Scientist: The binder covers a surface of a SnoaL-like domain-containing protein made up of an aromatic pocket, a loop of serines and acidic residues, an exposed strand and a short C-terminal helix.

The target sequence is: MLQELIDRTAIVDAAIAYATALDTRDWQALGGLFAEDACWEYSGSEDRIFGGEAIVARISTSLARFDATHHLNGNHVVTVHGDEAEHTCYYQAQHVRLGLPDGEKFLGGGRYDDRLRRTPDGWRFIHRRITSVWSEGNPAVVTS

The starting minibinder, 89 residues long, is: SEEEQKEAMKEIEELIEAVKKQAKKYDEEPTEENLEETIELLKQLFRVMVKNGISPADAQKVLKDAIKDMKNKESKSKLREAIMMMMPH

What evidence do we have about its variants?

Colleague: Every structure and outcome here comes from computational prediction, with nothing measured in an assay. Each trial is compared with the baseline, the best design up to that point.

Scientist: In the binder's second helix, Arg47 lies against target Pro139, Ala140 and Thr143 and hydrogen-bonds to that threonine. Would the R47K variant bind more weakly or more strongly?

Colleague: Probably neither; the predictions are roughly equal, so arginine stays. Lysine covers the same residues without the hydrogen bond, which suggests that bond is dispensable.

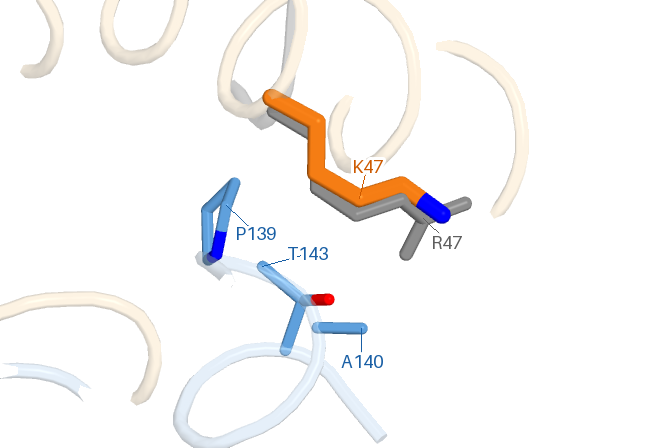
R47K beside target Pro139, Ala140 and Thr143, with the old side chain gray, the new one orange and target residues blue. Throughout, dashed lines are the polar contacts of just the one model drawn; only those that persist from model to model count as bonds in the text.

Scientist: Binder Lys43 hydrogen-bonds to the backbone of target Thr143, with binder Arg47 alongside. Binder Ser55 grazes target Ser132 and Val133, and Glu81 grazes target Arg58. Is K43E/R47M/S55A/E81F a weaker or stronger partner?

Colleague: Far weaker, by prediction, and it is dropped. No reliable binding arrangement emerges. Removing positive charges near the target's C-terminus may matter, but the edits can't be separated.

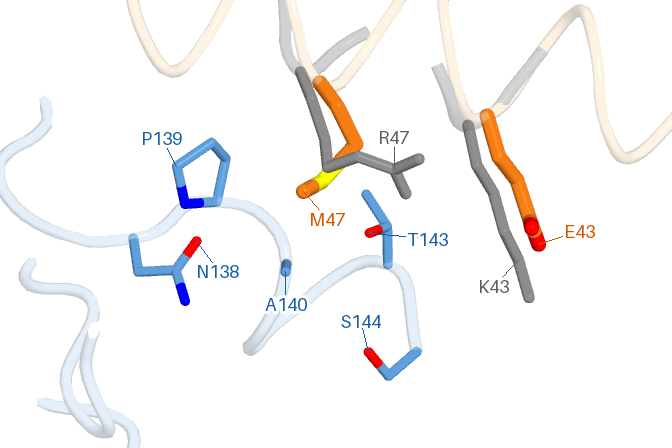
R47M and K43E, laid onto the baseline pose, near target Pro139, Ala140, Thr143 and Ser144.

Scientist: Lys64, in binder helix three, hydrogen-bonds to target Ser45 and pairs with Asp47. Arg80, in helix four, forms salt bridges with target Glu46 and Asp47. What's the effect of K64R/R80M?

Colleague: Neutral, as computed, so the baseline stands. Arg64 only brushes target Ser45, and Met80 has no lasting contact. Those salt bridges may contribute little overall.

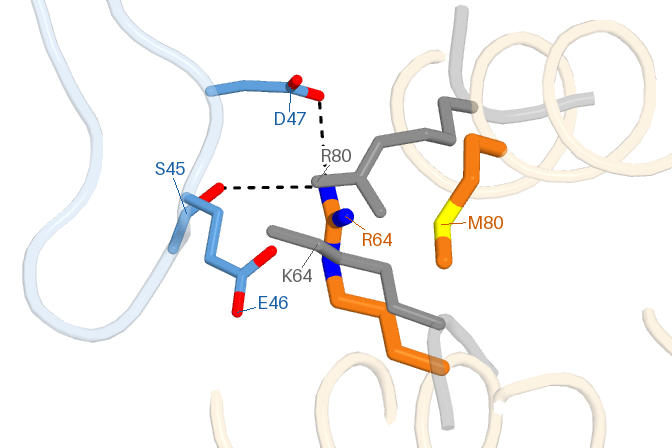
K64R and R80M near target Ser45, Glu46 and Asp47.

Scientist: Pro56, in binder helix three, rests on target Ser135. Is P56Y harmful or helpful to the complex?

Colleague: Very harmful in the prediction, so proline stays. The binder can't be placed with confidence. Perhaps tyrosine is too bulky to fit against the strand.

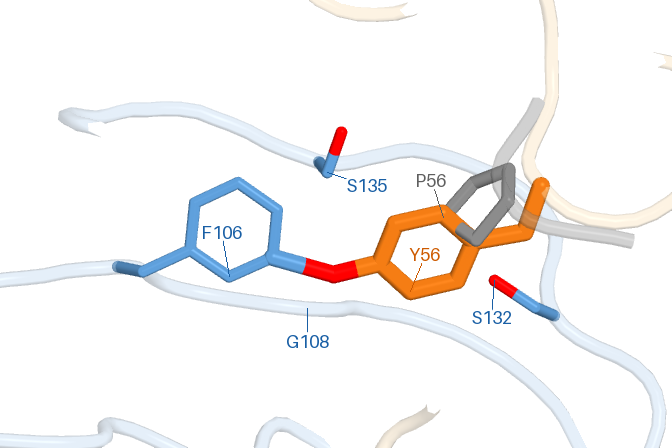
P56Y among target Phe106, Gly108, Ser132 and Ser135.

Scientist: Binder Ala57 touches target Ser132, and Met86, in helix four, touches target Thr143. Is binding better after A57G/M86Y, or not?

Colleague: Better, yes, as modelled, and this becomes the baseline. Gly57 only skims Ser132, while Tyr86 keeps the Thr143 contact. The binder's tail shifts too: Pro88 leaves target Phe106 for Tyr91 and His95, and the backbone of binder His89 bonds to target Tyr18 instead of His71 and His95. That reseating may help, though neither edit can take the credit alone.

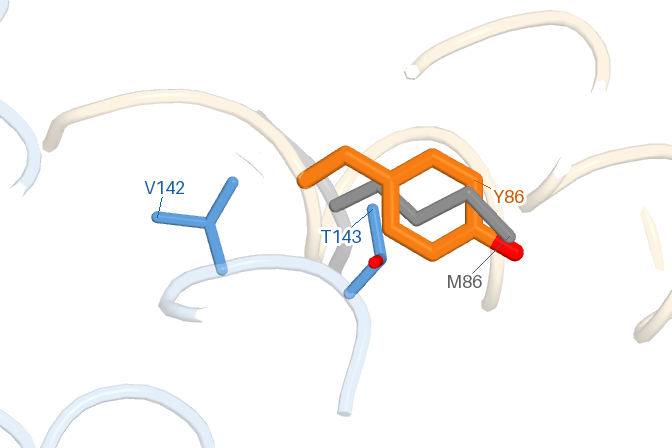
M86Y beside target Val142 and Thr143.

Scientist: K64E reverses the charge of the binder lysine that contacts target Ser45 and Asp47. Would that bind more weakly than the baseline, or more strongly?

Colleague: More strongly, the prediction says, and it is kept. Glu64 loses the salt bridge but hydrogen-bonds to Ser45 and nestles against it. Binder Gly57 gains a backbone-to-backbone hydrogen bond with target Ser132, and binder Phe46 reaches target Pro139. Better seating may outweigh the cost of placing an acid near an acidic loop.

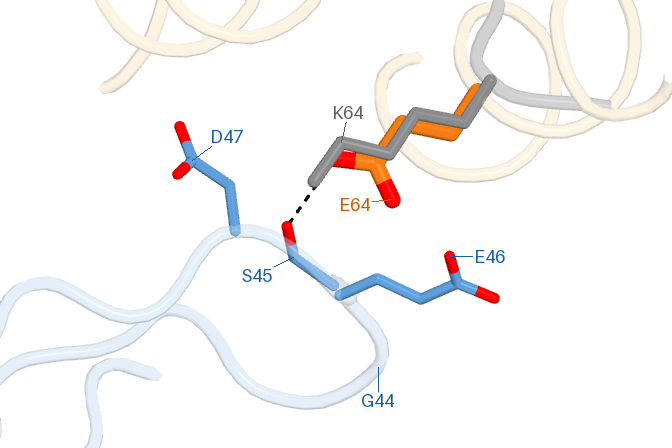
K64E beside target Gly44, Ser45, Glu46 and Asp47.

Scientist: Binder Lys43 both lies against target Thr143 and bonds to its backbone. Is the K43L variant a weaker or stronger partner?

Colleague: Much weaker, it appears from the model, so lysine stays. Leucine still touches Thr143 but cannot make the hydrogen bond, and binder Phe46 loses target Pro139. A purely hydrophobic side chain may suit this polar spot poorly.

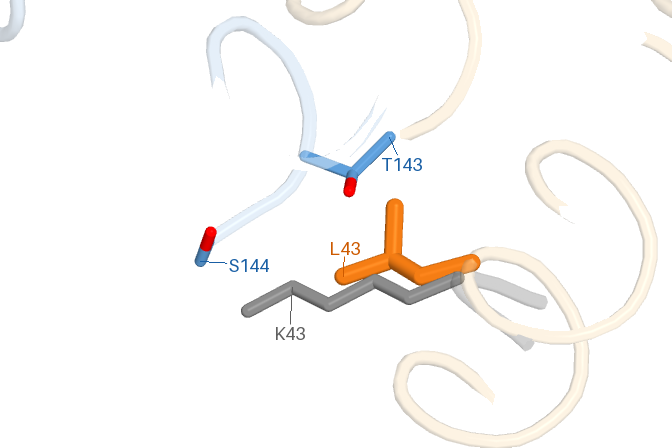
K43L beside target Thr143 and Ser144.

Scientist: K43T/V50F/R80H/M84V changes that lysine again. It also replaces binder Val50, on target Phe106 and Pro139; Arg80, on the acidic loop; and Met84, on target Tyr42, Asp47, Ile49 and Arg58. What's the effect on binding?

Colleague: Strongly negative, as predicted, and nothing is kept. Phe50 reaches more of the target, but Thr43 lacks the hydrogen bond, His80 lacks the salt bridge, and Val84 retains only target Tyr42. Crowding by phenylalanine or any of those losses could be responsible.

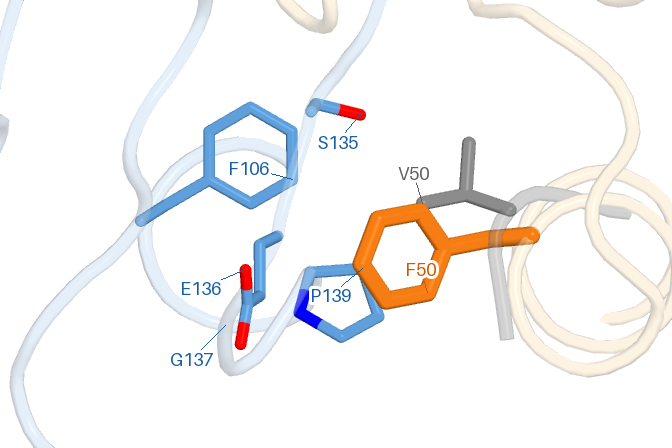
V50F among target Phe106, Ser135, Glu136, Gly137 and Pro139.

Scientist: Binder Lys43 and Phe46 meet the target's C-terminal helix, and Pro56 meets target Trp134 and Ser135. Binder His89 sits in the pocket against target Trp40 and Ile59, its ring bonding to Tyr42 and Ser62. Is K43M/F46I/P56A/H89F harmful or helpful?

Colleague: It is predicted to be very harmful and is set aside. There is no dependable complex to inspect. Phenylalanine lacks histidine's polar nitrogens, and methionine may share leucine's problem at position 43, but neither is isolated here.

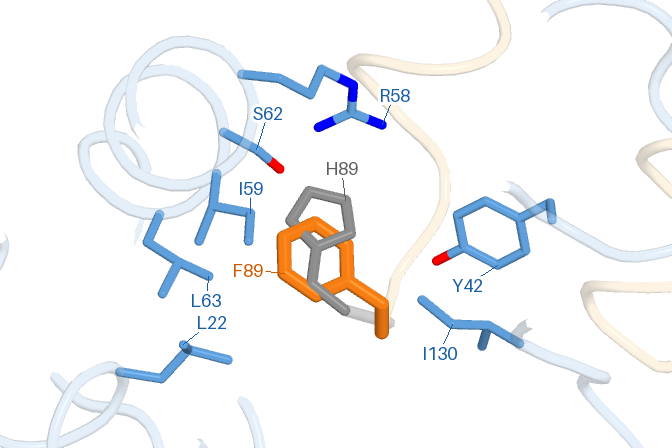
H89F among target Leu22, Tyr42, Ile59, Ser62 and Leu63.

Scientist: Binder Gln60, in helix three, and Met87, in the tail, both lean on target Tyr42, and the Met87 backbone bonds to it. Is binding better after Q60I/M87Q?

Colleague: No, it's computed to be worse, so the baseline holds. Ile60 makes no steady contact, Gln87 touches Tyr42 without the bond, and binder Glu81 loses its salt bridge to target Arg58. Poorer coverage of the tyrosine is one plausible cause.

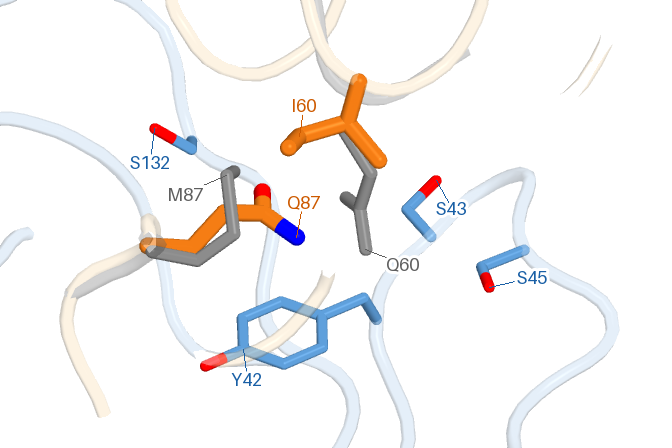
M87Q and Q60I near target Tyr42, Ser43, Ser45 and Ser132.

Scientist: Binder Gly57 bonds backbone to backbone with target Ser132. Would G57L bind more weakly or more strongly?

Colleague: Probably neither; they come out about equal in the model, and glycine stays. Leucine keeps that bond, and binder Pro56 gains contact with target Ser132 and Val133. A contact made through the backbone may leave the side chain fairly free.

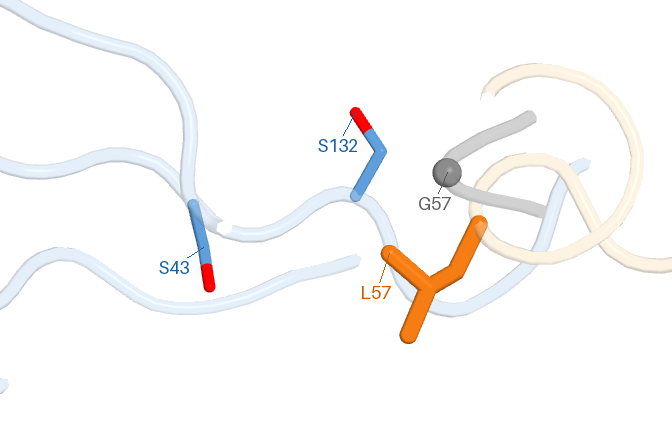
G57L beside target Ser43 and Ser132.

Scientist: K43N puts a short amide where binder Lys43 bonds to target Thr143. Is that a weaker or stronger partner?

Colleague: Apparently neither, by prediction, so lysine remains. Asparagine touches Thr143 without the hydrogen bond. Losing that bond therefore can't by itself explain the leucine result, and polarity may matter more.

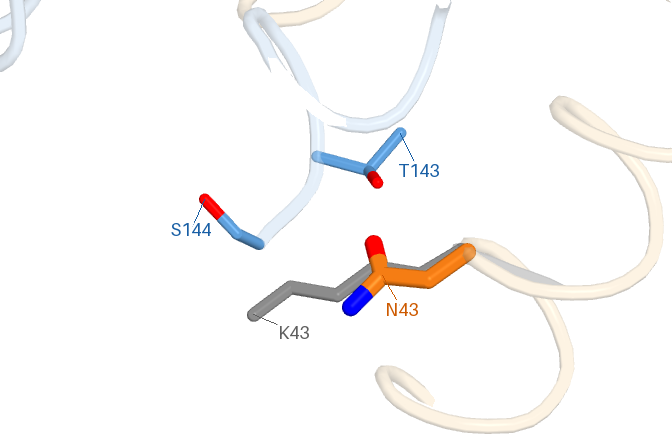
K43N beside target Thr143 and Ser144.

Scientist: Binder Glu64 and Arg80 hold the target's acidic loop, Met84 covers target Tyr42 and nearby residues, and His89 occupies the pocket. What's the effect of E64A/R80Y/M84V/H89T?

Colleague: Negative, as modelled, and it is dropped. Ala64 loses target Ser45, Tyr80 hardly reaches target Asp47, and Val84 gives up target Ile49 and Arg58. Thr89 keeps the backbone bonds to target Tyr18 and Tyr112 but loses the ring's bonds to Tyr42 and Ser62. The shortened side chains probably leave the interface underfilled.

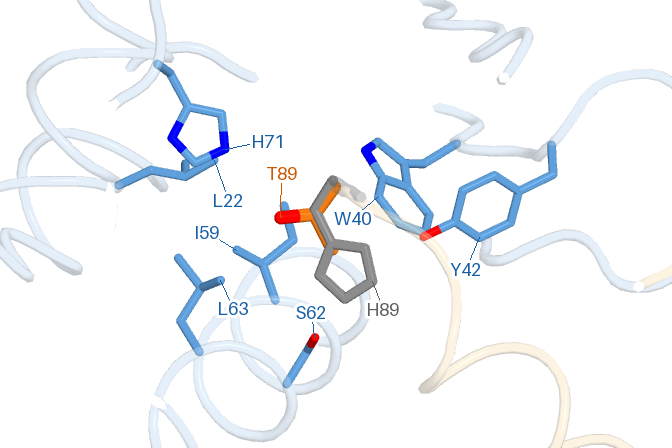
H89T among target Trp40, Tyr42, Ile59 and Ser62.

Scientist: Binder Arg80 lies along target Glu46 and Asp47, with a salt bridge to Glu46. Is R80Y alone harmful or helpful?

Colleague: Helpful, the prediction says, and it joins the baseline. Tyrosine hydrogen-bonds to Glu46 and rests on Asp47, although binder Met87 loses its backbone bond to target Tyr42. A rigid ring with a hydroxyl may fit the loop better than flexible arginine. The previous trial's loss thus seems to depend on its other edits.

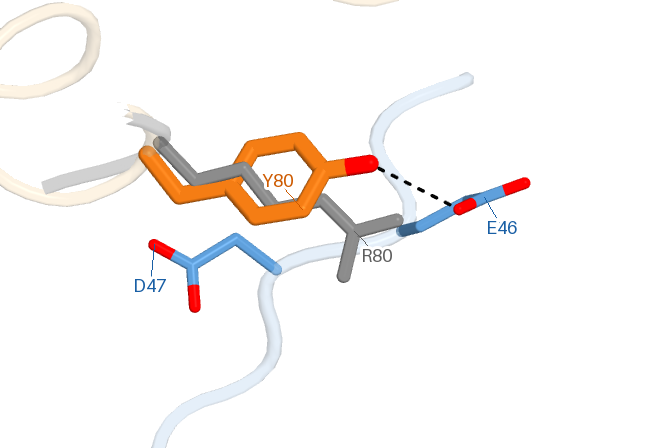
R80Y beside target Glu46 and Asp47.

Scientist: Binder Arg47 still spans target Pro139, Ala140 and Thr143. Is binding better after R47D, or not?

Colleague: It's expected to be worse, so the edit isn't kept. Aspartate reaches only Pro139. Since lysine is tolerated, the trouble may be shorter reach, negative charge or both.

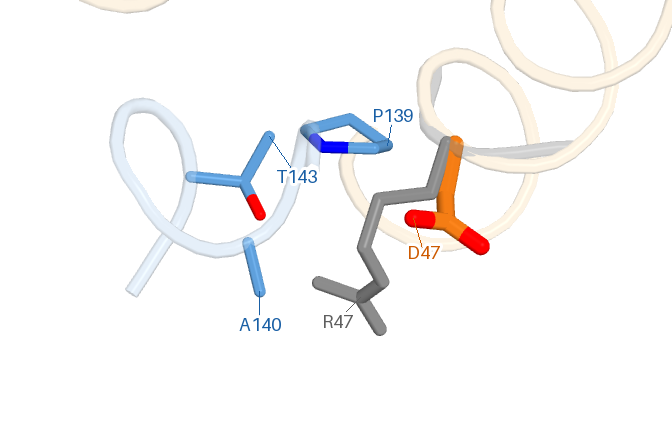
R47D beside target Pro139, Ala140 and Thr143.

Scientist: R47Y/M84H/Y86M/M87L replaces that arginine along with binder Met84, on target Trp40, Tyr42, Asp47, Ile49 and Arg58; Tyr86, on target Val142 and Thr143; and Met87, on target Tyr42. Would it bind more weakly or more strongly?

Colleague: More strongly, going by the prediction, and it becomes the baseline. Tyr47 covers target Pro139 and Ala140, so positive charge seems unnecessary there. His84 touches less of the target but adds a hydrogen bond to its Ser45, while Met86 and Leu87 preserve their predecessors' contacts. Binder Gln60 now bonds to the backbone of target Ser43, and binder Lys76 pairs with target Glu46. A richer polar network on the loop may explain the gain, which belongs to the edits together.

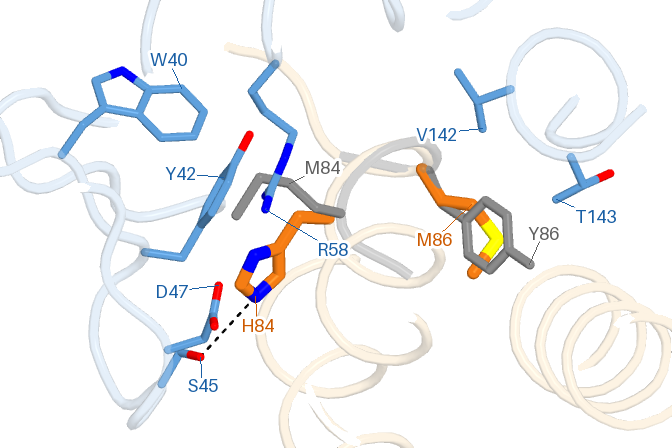
M84H and Y86M near target Tyr42, Ser45, Asp47, Val142 and Thr143.

Scientist: Binder Thr31 sits in a loop with no steady target contact, and Met85 touches target Ser62 and Arg65. Binder Leu87 is on target Tyr42, with His89 in the pocket. Is T31N/M85F/L87V/H89P a weaker or stronger partner?

Colleague: Weaker, it appears from the model, so the baseline stands. Asn31 stays out of contact, Phe85 adds target Arg58 and Thr61, and Val87 gains a backbone bond to target Tyr42. Pro89 sits in the pocket but loses the hydrogen bonds to target Tyr18, Tyr42 and Ser62. Binder Gly57, Gln60 and Lys76 also lose their polar links. The added packing probably fails to make up for these losses.

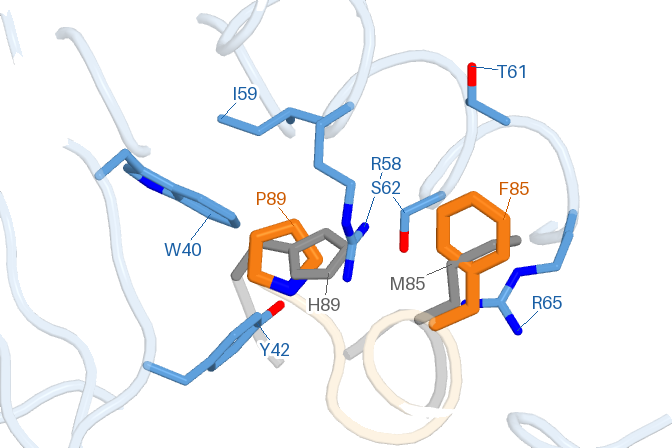
H89P and M85F among target Trp40, Tyr42, Arg58, Ile59, Ser62 and Arg65.

Scientist: Which design ranks highest overall?

Colleague: The one carrying R47Y/A57G/K64E/R80Y/M84H/M87L, with position 86 back at methionine. It is predicted to bind far better than the start, and its interface is confidently modelled.

Its sequence is: SEEEQKEAMKEIEELIEAVKKQAKKYDEEPTEENLEETIELLKQLFYVMVKNGISPGDAQKVLEDAIKDMKNKESKSKLYEAIHMMLPH

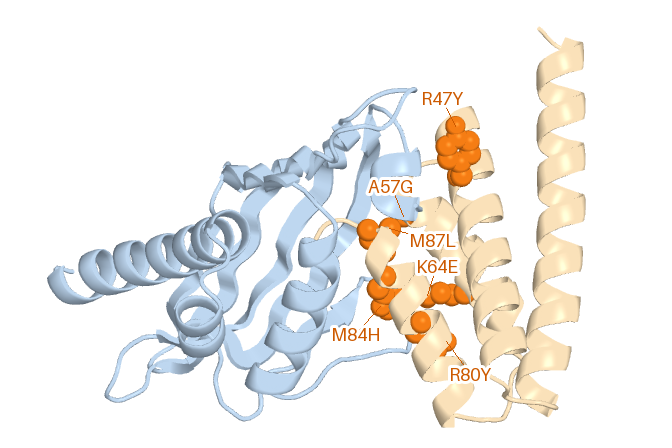
The whole final complex, with the target pale blue, the binder pale orange and side chains that differ from the start as orange spheres.

Scientist: So what does this target want from a binder?

Colleague: In the pocket, the predictions favor binder His89, which combines packing with hydrogen bonds to target Tyr42 and Ser62, although its replacements all come with other edits. Beside it, the best design has binder Pro88 on target Tyr91 and His95, and a hydrophobic residue at 87 on target Tyr42.

Along the acidic loop, they favor hydrogen-bonding partners over simple charge matching: binder Glu64 and His84 for target Ser45, Tyr80 for target Glu46, and Gln60 for the backbone of target Ser43. Against the strand, they favor compact binder Pro56 and a backbone bond from position 57, where glycine and leucine both serve.

At the target's C-terminal helix, they favor lysine or asparagine at binder position 43, and a side chain at 47 large enough to cover target Pro139 and Ala140. The clearest things to avoid in the binder are leucine at 43, aspartate at 47 and tyrosine at 56. Phenylalanine at 50 and valine at 84 are also suspect, though only from combined edits.